The target was a DUF493 domain-containing protein from Sulfurimonas sp., and the sequence used may be just one domain of it. The binding site spread across several strands, a neighboring helix and the adjoining loops, mixing charged side chains with hydrophobic and aromatic ones.

Target sequence: MDAQVKSEEKYAKLSIAYEGKKESELVCSTVDKIIAKYDIQPLTYTCNISDTKNVMVIEYQDDADRVVGDIFEEIIKTLDIPICD

The binder was an antibody Fv, which started as: VH: DVQLQESGPSLVKPSQTLSLTCSVTGDPSYVKILSWIRKFPGNRLEYMGFVNIDDYSEYNPSLKSRISITRDTSKNQYYLDLNSVTTEDTATYYCANMNLTYWGQGTLVTVSA VL: DIVLTQSPATLSVTPGNSVSLSCRASQSVYSFLHWYQQKSHESPRLLIKYASKLESGIPSRFSGSGSGTDFTLSINSVETEDFGMYFCQQDSRLLLTFGGGTKLEIK

Modelled complex:
Amino acid sequence: MDAQVKSEEKYAKLSIAYEGKKESELVCSTVDKIIAKYDIQPLTYTCNISDTKNVMVIEYQDDADRVVGDIFEEIIKTLDIPICD
Amino acid sequence: DVQLQESGPSLVKPSQTLSLTCSVTGDPSYVKILSWIRKFPGNRLEYMGFVNIDDYSEYNPSLKSRISITRDTSKNQYYLDLNSVTTEDTATYYCANMNLTYWGQGTLVTVSA
Amino acid sequence: DIVLTQSPATLSVTPGNSVSLSCRASQSVYSFLHWYQQKSHESPRLLIKYASKLESGIPSRFSGSGSGTDFTLSINSVETEDFGMYFCQQDSRLLLTFGGGTKLEIK
């Protein structure tokens, strides 16, 4: 399981690469629970790379960069994903 | 401060492809994800889909077999193509940002023989 | 798909009176329910975001309430410029959906 963050002015995206049924269930439930705690709503969707490999994408277009950073950090920590530079 | 404007034909024949352009002027940072929405006669609104900054698109499942949403970053333009139209596709078409706070003026497209 | 049901379809009111518009969701949308106004020949205009937060530049006579499945838009002391269509919209999950609208008209 791996993650990447992309940020620009008024925009941020978290991409979570995962594989298999167990990771899919963990990623979906974790993201849904965390997103629901905040008063800003992303676009969330899944790109199927293969039958077993997926990337979930969470995109915000919002002026509240601090809140979005907190949301992504909580997701990453809850999923125990090591962060690449 | 950003402005969105739809353009394209106002009349399309059944079975043809409906093609529209959304032009973005002003500060493009307000539009990183571009959505298309349509309003049918009778005031029903339908979300059609979006395209993001990586050229990835997602579509309303009811349209997925015949819709394409794309962009050209060099022109700050976004495109809607809807194939094999019928009279039921007659609607006012809007482009909007992700949060649906900035909308184009809308363009009426009539599908008629 | 999350179905949003607005009622009434048409609401006739004398200016100066107050009204309430209903939006009901087929499943919980939490607070991710927004209200738009659309006048003839105009684009939709955001009034209330996240069920109860007034958008900047919108008159304070507009207010929103509710969470989960039942939501209300209230207009205190309706003015003549308030007549038009009102839509609720949810973004709790893709596919984004809209209510069928309520037409506010002069009595």

All structures and binding effects described here were computed predictions, not laboratory measurements. H: and L: mark the binder's heavy and light chains, each numbered sequentially, and residues without a prefix belong to the target. Each round was built on and compared with the reference, the best design up to that point.

## Round 1: H:Y56I

In CDR-H2, H:Y56 lay against Y45 and C47 on a target strand. Swapping it for isoleucine gave a design that scored below the reference. The variant could not be placed on the target with confidence, but a branched aliphatic side chain probably covered this patch less well than a flat ring.

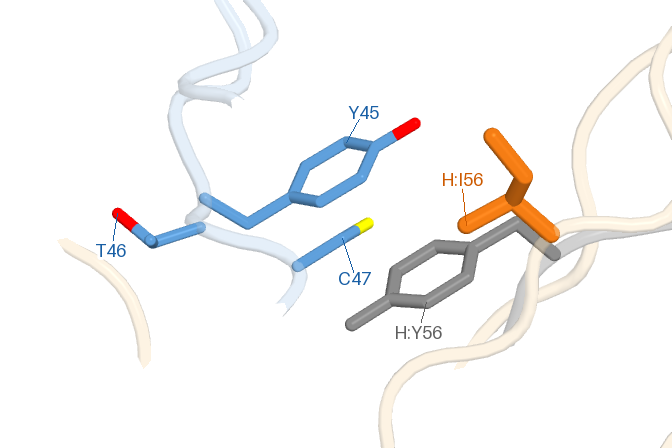
H:Y56I beside Y45, T46 and C47, with the old side chain gray, the new one orange and target residues blue. Dashes in these pictures mark polar contacts in a single prediction; the text follows the consensus of the predictions, so the two can differ.

## Round 2: H:I53S

H:I53, in the same loop, rested on K6 and Y11. With serine there, the design scored below the reference, and its binding mode was uncertain. A small polar residue presumably offered too little nonpolar surface to the tyrosine ring and the lysine's carbon chain.

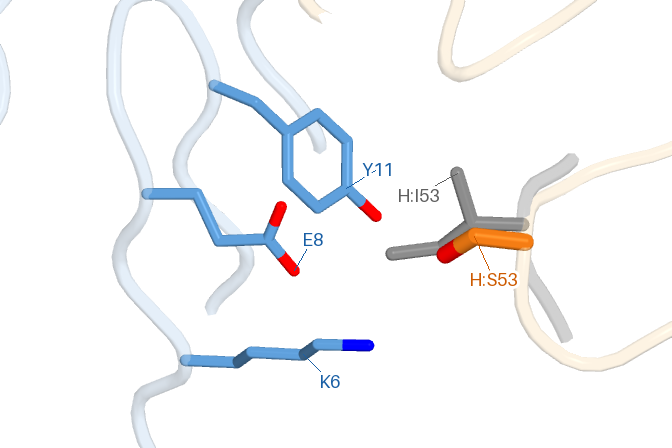
H:I53S with target residues K6, E8 and Y11.

## Round 3: H:K32T/H:I33H

Two CDR-H1 neighbors changed together. H:K32 formed a salt bridge with E8, leaned on Y11 and Q61, and hydrogen-bonded to Q61 through its backbone, while H:I33 touched Y11, L43 and E59. The pair scored below the reference and yielded no reliable complex. Either the lost charge or a polar ring in a partly hydrophobic spot could have been responsible.

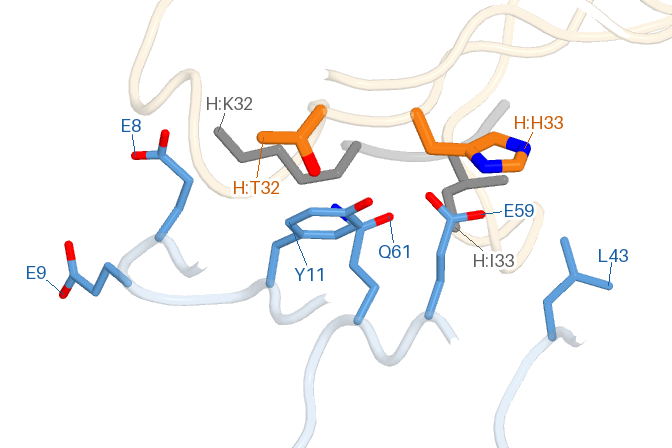
H:K32T/H:I33H among E8, E9, Y11, L43, E59 and Q61.

## Round 4: H:I53G/L:L94G

Glycine replaced both H:I53, the partner of K6 and Y11, and L:L94 in CDR-L3, which only grazed L43 and T44. The result scored far below the reference, with no dependable placement. Losing the H:I53 side chain had already proved costly, and the glycines may also have loosened both loops, though the share of each swap was unknown.

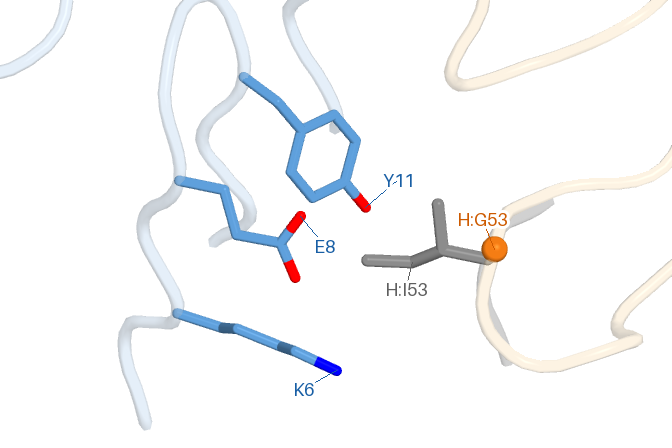
H:I53G near K6, E8 and Y11, with the variant overlaid on the earlier design's pose.

## Round 5: H:F50N

H:F50 of CDR-H2 packed against L43 and Y45, a hydrophobic patch on the strand surface. Asparagine in its place scored far below the reference. No trustworthy structure emerged, but a short amide would be a poor cover for those side chains, suggesting that this ring was an important anchor.

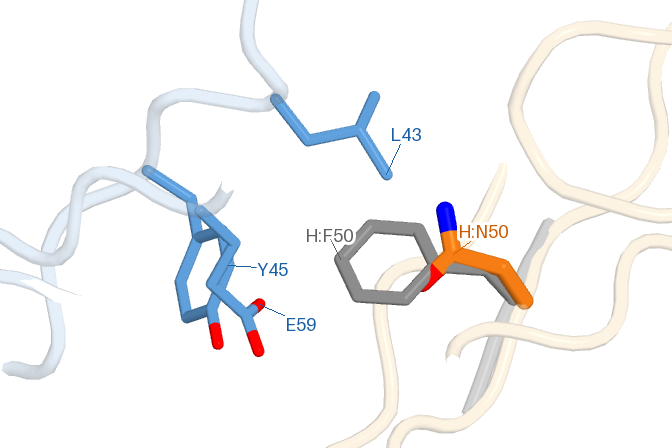
H:F50N near L43, Y45 and E59, superimposed on the earlier design's pose.

## Round 6: H:D54T

H:D54, also in CDR-H2, made salt bridges with K6 and K13. The threonine variant scored below the reference and did not dock convincingly. The likely cost was the loss of a negative charge facing these lysines.

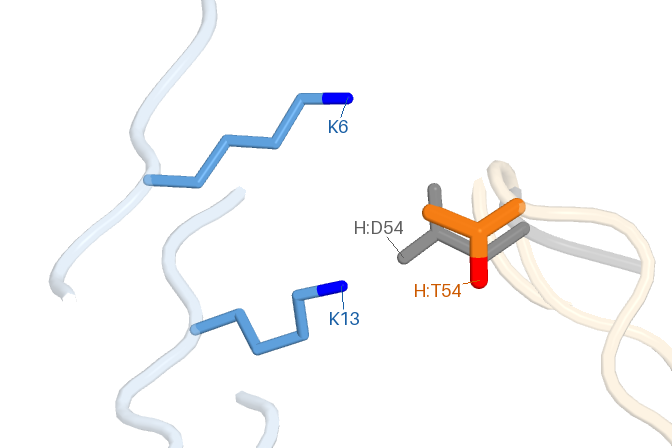
H:D54T alongside K6 and K13.

## Round 7: L:K53S

In CDR-L2, L:K53 formed a salt bridge with D39 in a target loop. Shortened to serine, it scored below the reference. The pose was again uncertain, though serine plausibly lacked both the reach and the charge to engage the aspartate.

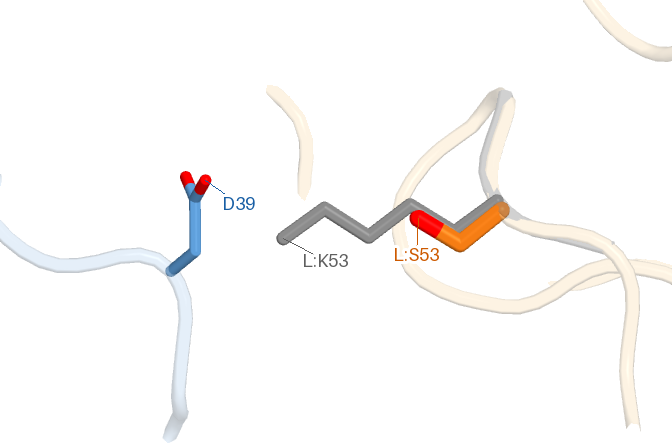
L:K53S and D39, with the variant laid over the earlier design's pose.

## Round 8: H:N99L

H:N99 in CDR-H3 hydrogen-bonded to the backbone of Q61. Leucine scored about level with the reference, so the starting design stayed. The new side chain merely brushed Q41 and Q61, and H:M98 lost its contact with Y60. Apparently the asparagine's hydrogen bond contributed little to predicted binding.

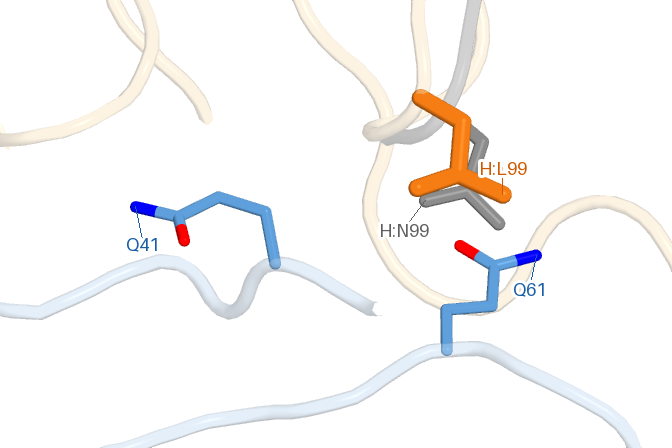
H:N99L next to Q41 and Q61.

## Round 9: L:D91R

This swap reversed a charge in CDR-L3, where L:D91 packed against Q41 and hydrogen-bonded to it through the backbone. The variant scored far above the reference and replaced it.

Arginine kept the same contacts, and L:H34 gained a hydrogen bond to Q41. That modest change hardly explained so large a gain. No salt bridge appeared, but trading an acid for a base may have suited a region that included D39.

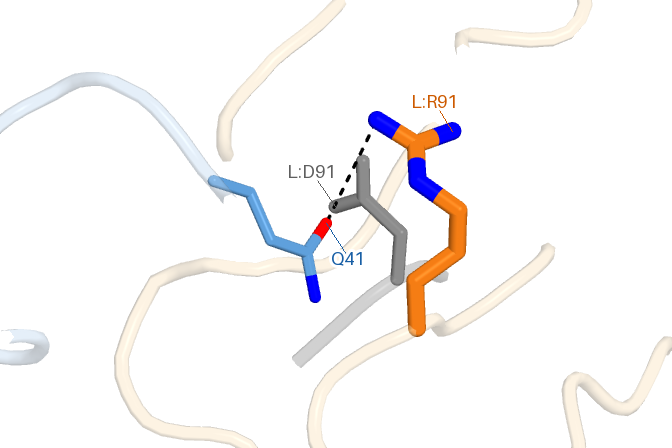
L:D91R beside Q41.

## Round 10: L:F32H/L:L94A

L:F32 in CDR-L1 sat on I35 and A36 of the helix and on Q41, while L:L94 made only glancing contact with T44. Together, the swaps scored above the reference, and both were carried forward with L:D91R.

The histidine packed against I35, D39 and Q41, and hydrogen-bonded to Q41 and the backbone of Y38 and D39. L:A94 formed a backbone-to-backbone hydrogen bond with T44. Meanwhile, H:I33 lost touch with Y11 and L43, and H:I53 with K6. A polar ring may have suited the loop's exposed backbone, and a smaller residue may have let CDR-L3 approach the strand, but neither swap was tested alone.

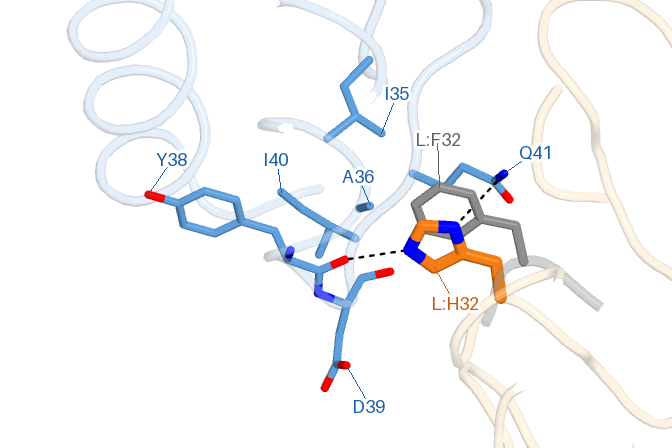
L:F32H with I35, A36, Y38, D39, I40 and Q41.

## Round 11: H:F50D/L:R91Y

H:F50 still covered L43 and Y45, and L:R91 now touched L43 while keeping its backbone bond to Q41. Changing both gave a design that scored far below the reference and had no credible pose. An acid on the hydrophobic patch might have been enough, given round 5, so the effect of the tyrosine remained unknown.

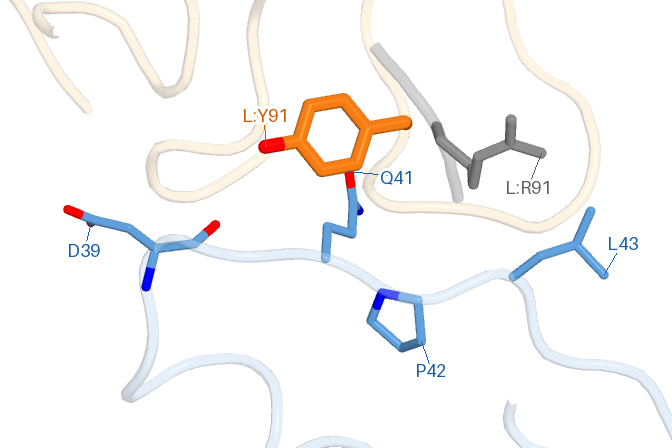
L:R91Y near D39, Q41, P42 and L43, overlaid on the earlier design's pose.

## Round 12: H:M98V

H:M98 in CDR-H3 lay against P42 and L43. Valine scored on a par with the reference and was not kept. It packed against L43 and Q61, H:I33 regained L43, and L:R91 added hydrogen bonds to the backbone of Q41 and P42, while H:Y30 lost its backbone bond to Q61. The position seemed to accept either hydrophobic side chain.

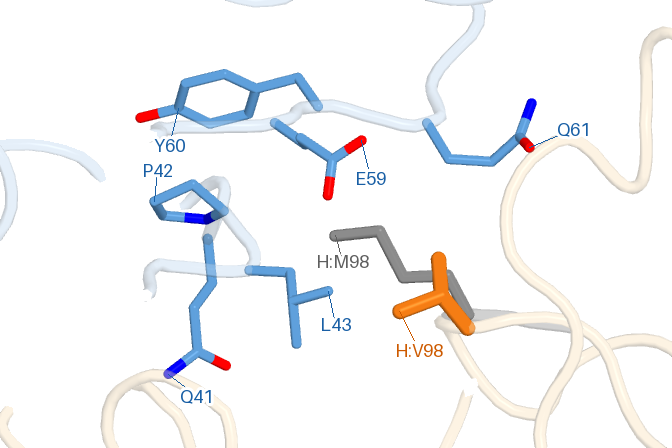
H:M98V surrounded by Q41, P42, L43, E59, Y60 and Q61.

## Round 13: H:S29Y/H:F50W

H:S29 in CDR-H1 touched E9 and made a backbone hydrogen bond to Q61, and H:F50 rested on L43 and Y45. With both enlarged, the design scored below the reference.

Tryptophan kept the hydrophobic contacts, but the tyrosine only skimmed E8, E9 and Q61, without the backbone bond. H:N52 stopped packing against E59, and H:D54 lost its salt bridge to K6. Several contacts formed elsewhere, including a backbone bond from H:I33 to Q61. The extra bulk may have shifted the loops, although neither swap could be singled out.

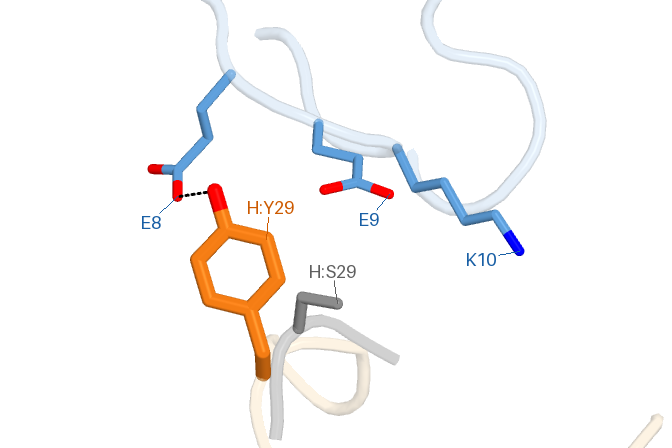
H:S29Y beside E8, E9 and K10.

## Round 14: L:A94S

L:A94 met the target through its backbone hydrogen bond with T44. Serine scored above the reference and was carried forward.

The backbone bond persisted, but no new contact appeared. In fact, H:D54 lost its salt bridge with K6, and L:H32 let go of D39. The contacts therefore did not explain the gain. Perhaps a hydroxyl suited the polar surroundings or steadied the loop.

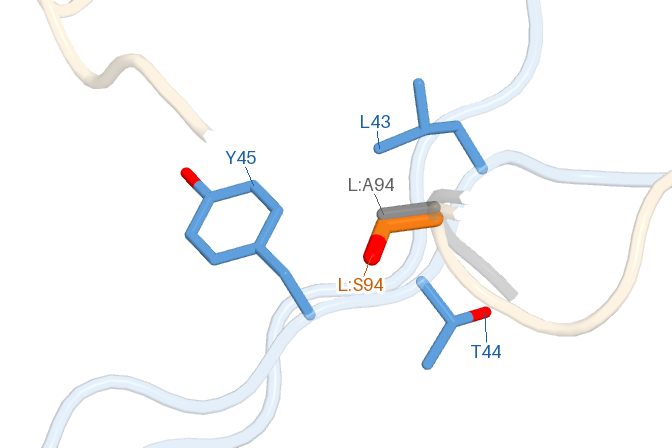
L:A94S along L43, T44 and Y45.

## Round 15: H:Y56W/H:N99S

H:Y56 packed against Y45 and C47, and H:N99 bonded to the backbone of Q61. This combination scored below the reference and was dropped.

Tryptophan kept the tyrosine's partners, while serine hydrogen-bonded to D62 instead. H:I33 and H:M98 gained contacts with Q61, and H:E58 with Y45, but the backbone bonds from H:S29 to Q61 and from L:R93 to T44 disappeared. Those losses may reflect a less favorable seating of the Fv, caused by either swap or both.

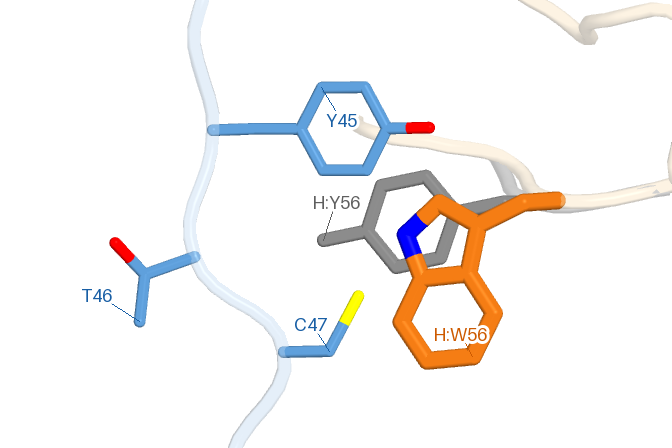
H:Y56W against Y45, T46 and C47.

## What the predictions favored

The best design came from round 14 and carried L:F32H/L:D91R/L:L94S, with the heavy chain unchanged. It scored far above the start, and its interface was predicted with confidence.

Final sequence: VH: DVQLQESGPSLVKPSQTLSLTCSVTGDPSYVKILSWIRKFPGNRLEYMGFVNIDDYSEYNPSLKSRISITRDTSKNQYYLDLNSVTTEDTATYYCANMNLTYWGQGTLVTVSA VL: DIVLTQSPATLSVTPGNSVSLSCRASQSVYSHLHWYQQKSHESPRLLIKYASKLESGIPSRFSGSGSGTDFTLSINSVETEDFGMYFCQQRSRSLLTFGGGTKLEIK

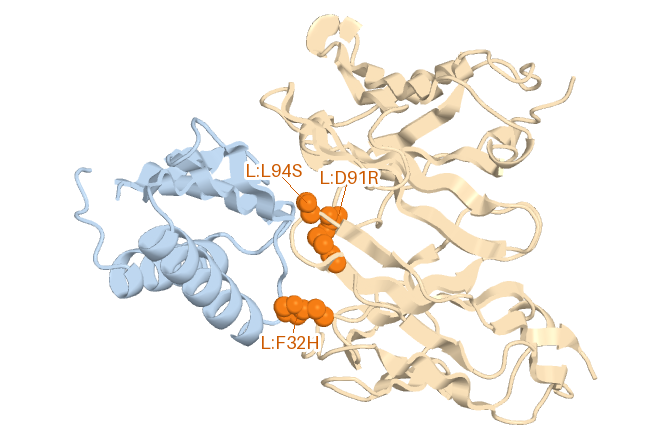
The whole final complex, with the target pale blue, the binder pale orange and side chains that differ from the start shown as orange spheres.

On the strand surface, the predictions favored nonpolar cover: phenylalanine at H:50 over L43, tyrosine at H:56 over Y45 and C47, and isoleucine at H:53 against Y11. Around that core they favored complementary charges, with H:D54 facing K13 and L:K53 facing D39. H:K32 paired with E8 and L:R93 with D32, though neither was tested alone. Q61 was held largely by the CDR-H1 backbone, while H:98 tolerated valine and H:99 leucine.

The predicted gains came from the light chain, along the stretch from I35 to T44. Arginine in place of aspartate at L:91, beside Q41 and L43, mattered most. Serine was preferred to alanine at L:94, where the backbone paired with T44, and histidine at L:32 offered a ring that could also bond to the Y38 backbone, though it was tried only in combination.

The predictions argued against small polar residues at the hydrophobic anchors, removing the charge at H:54 or L:53, and an acid at L:91. On evidence from paired swaps alone, they also discouraged glycines in the contact loops and bulkier aromatics at H:29, H:50 and H:56.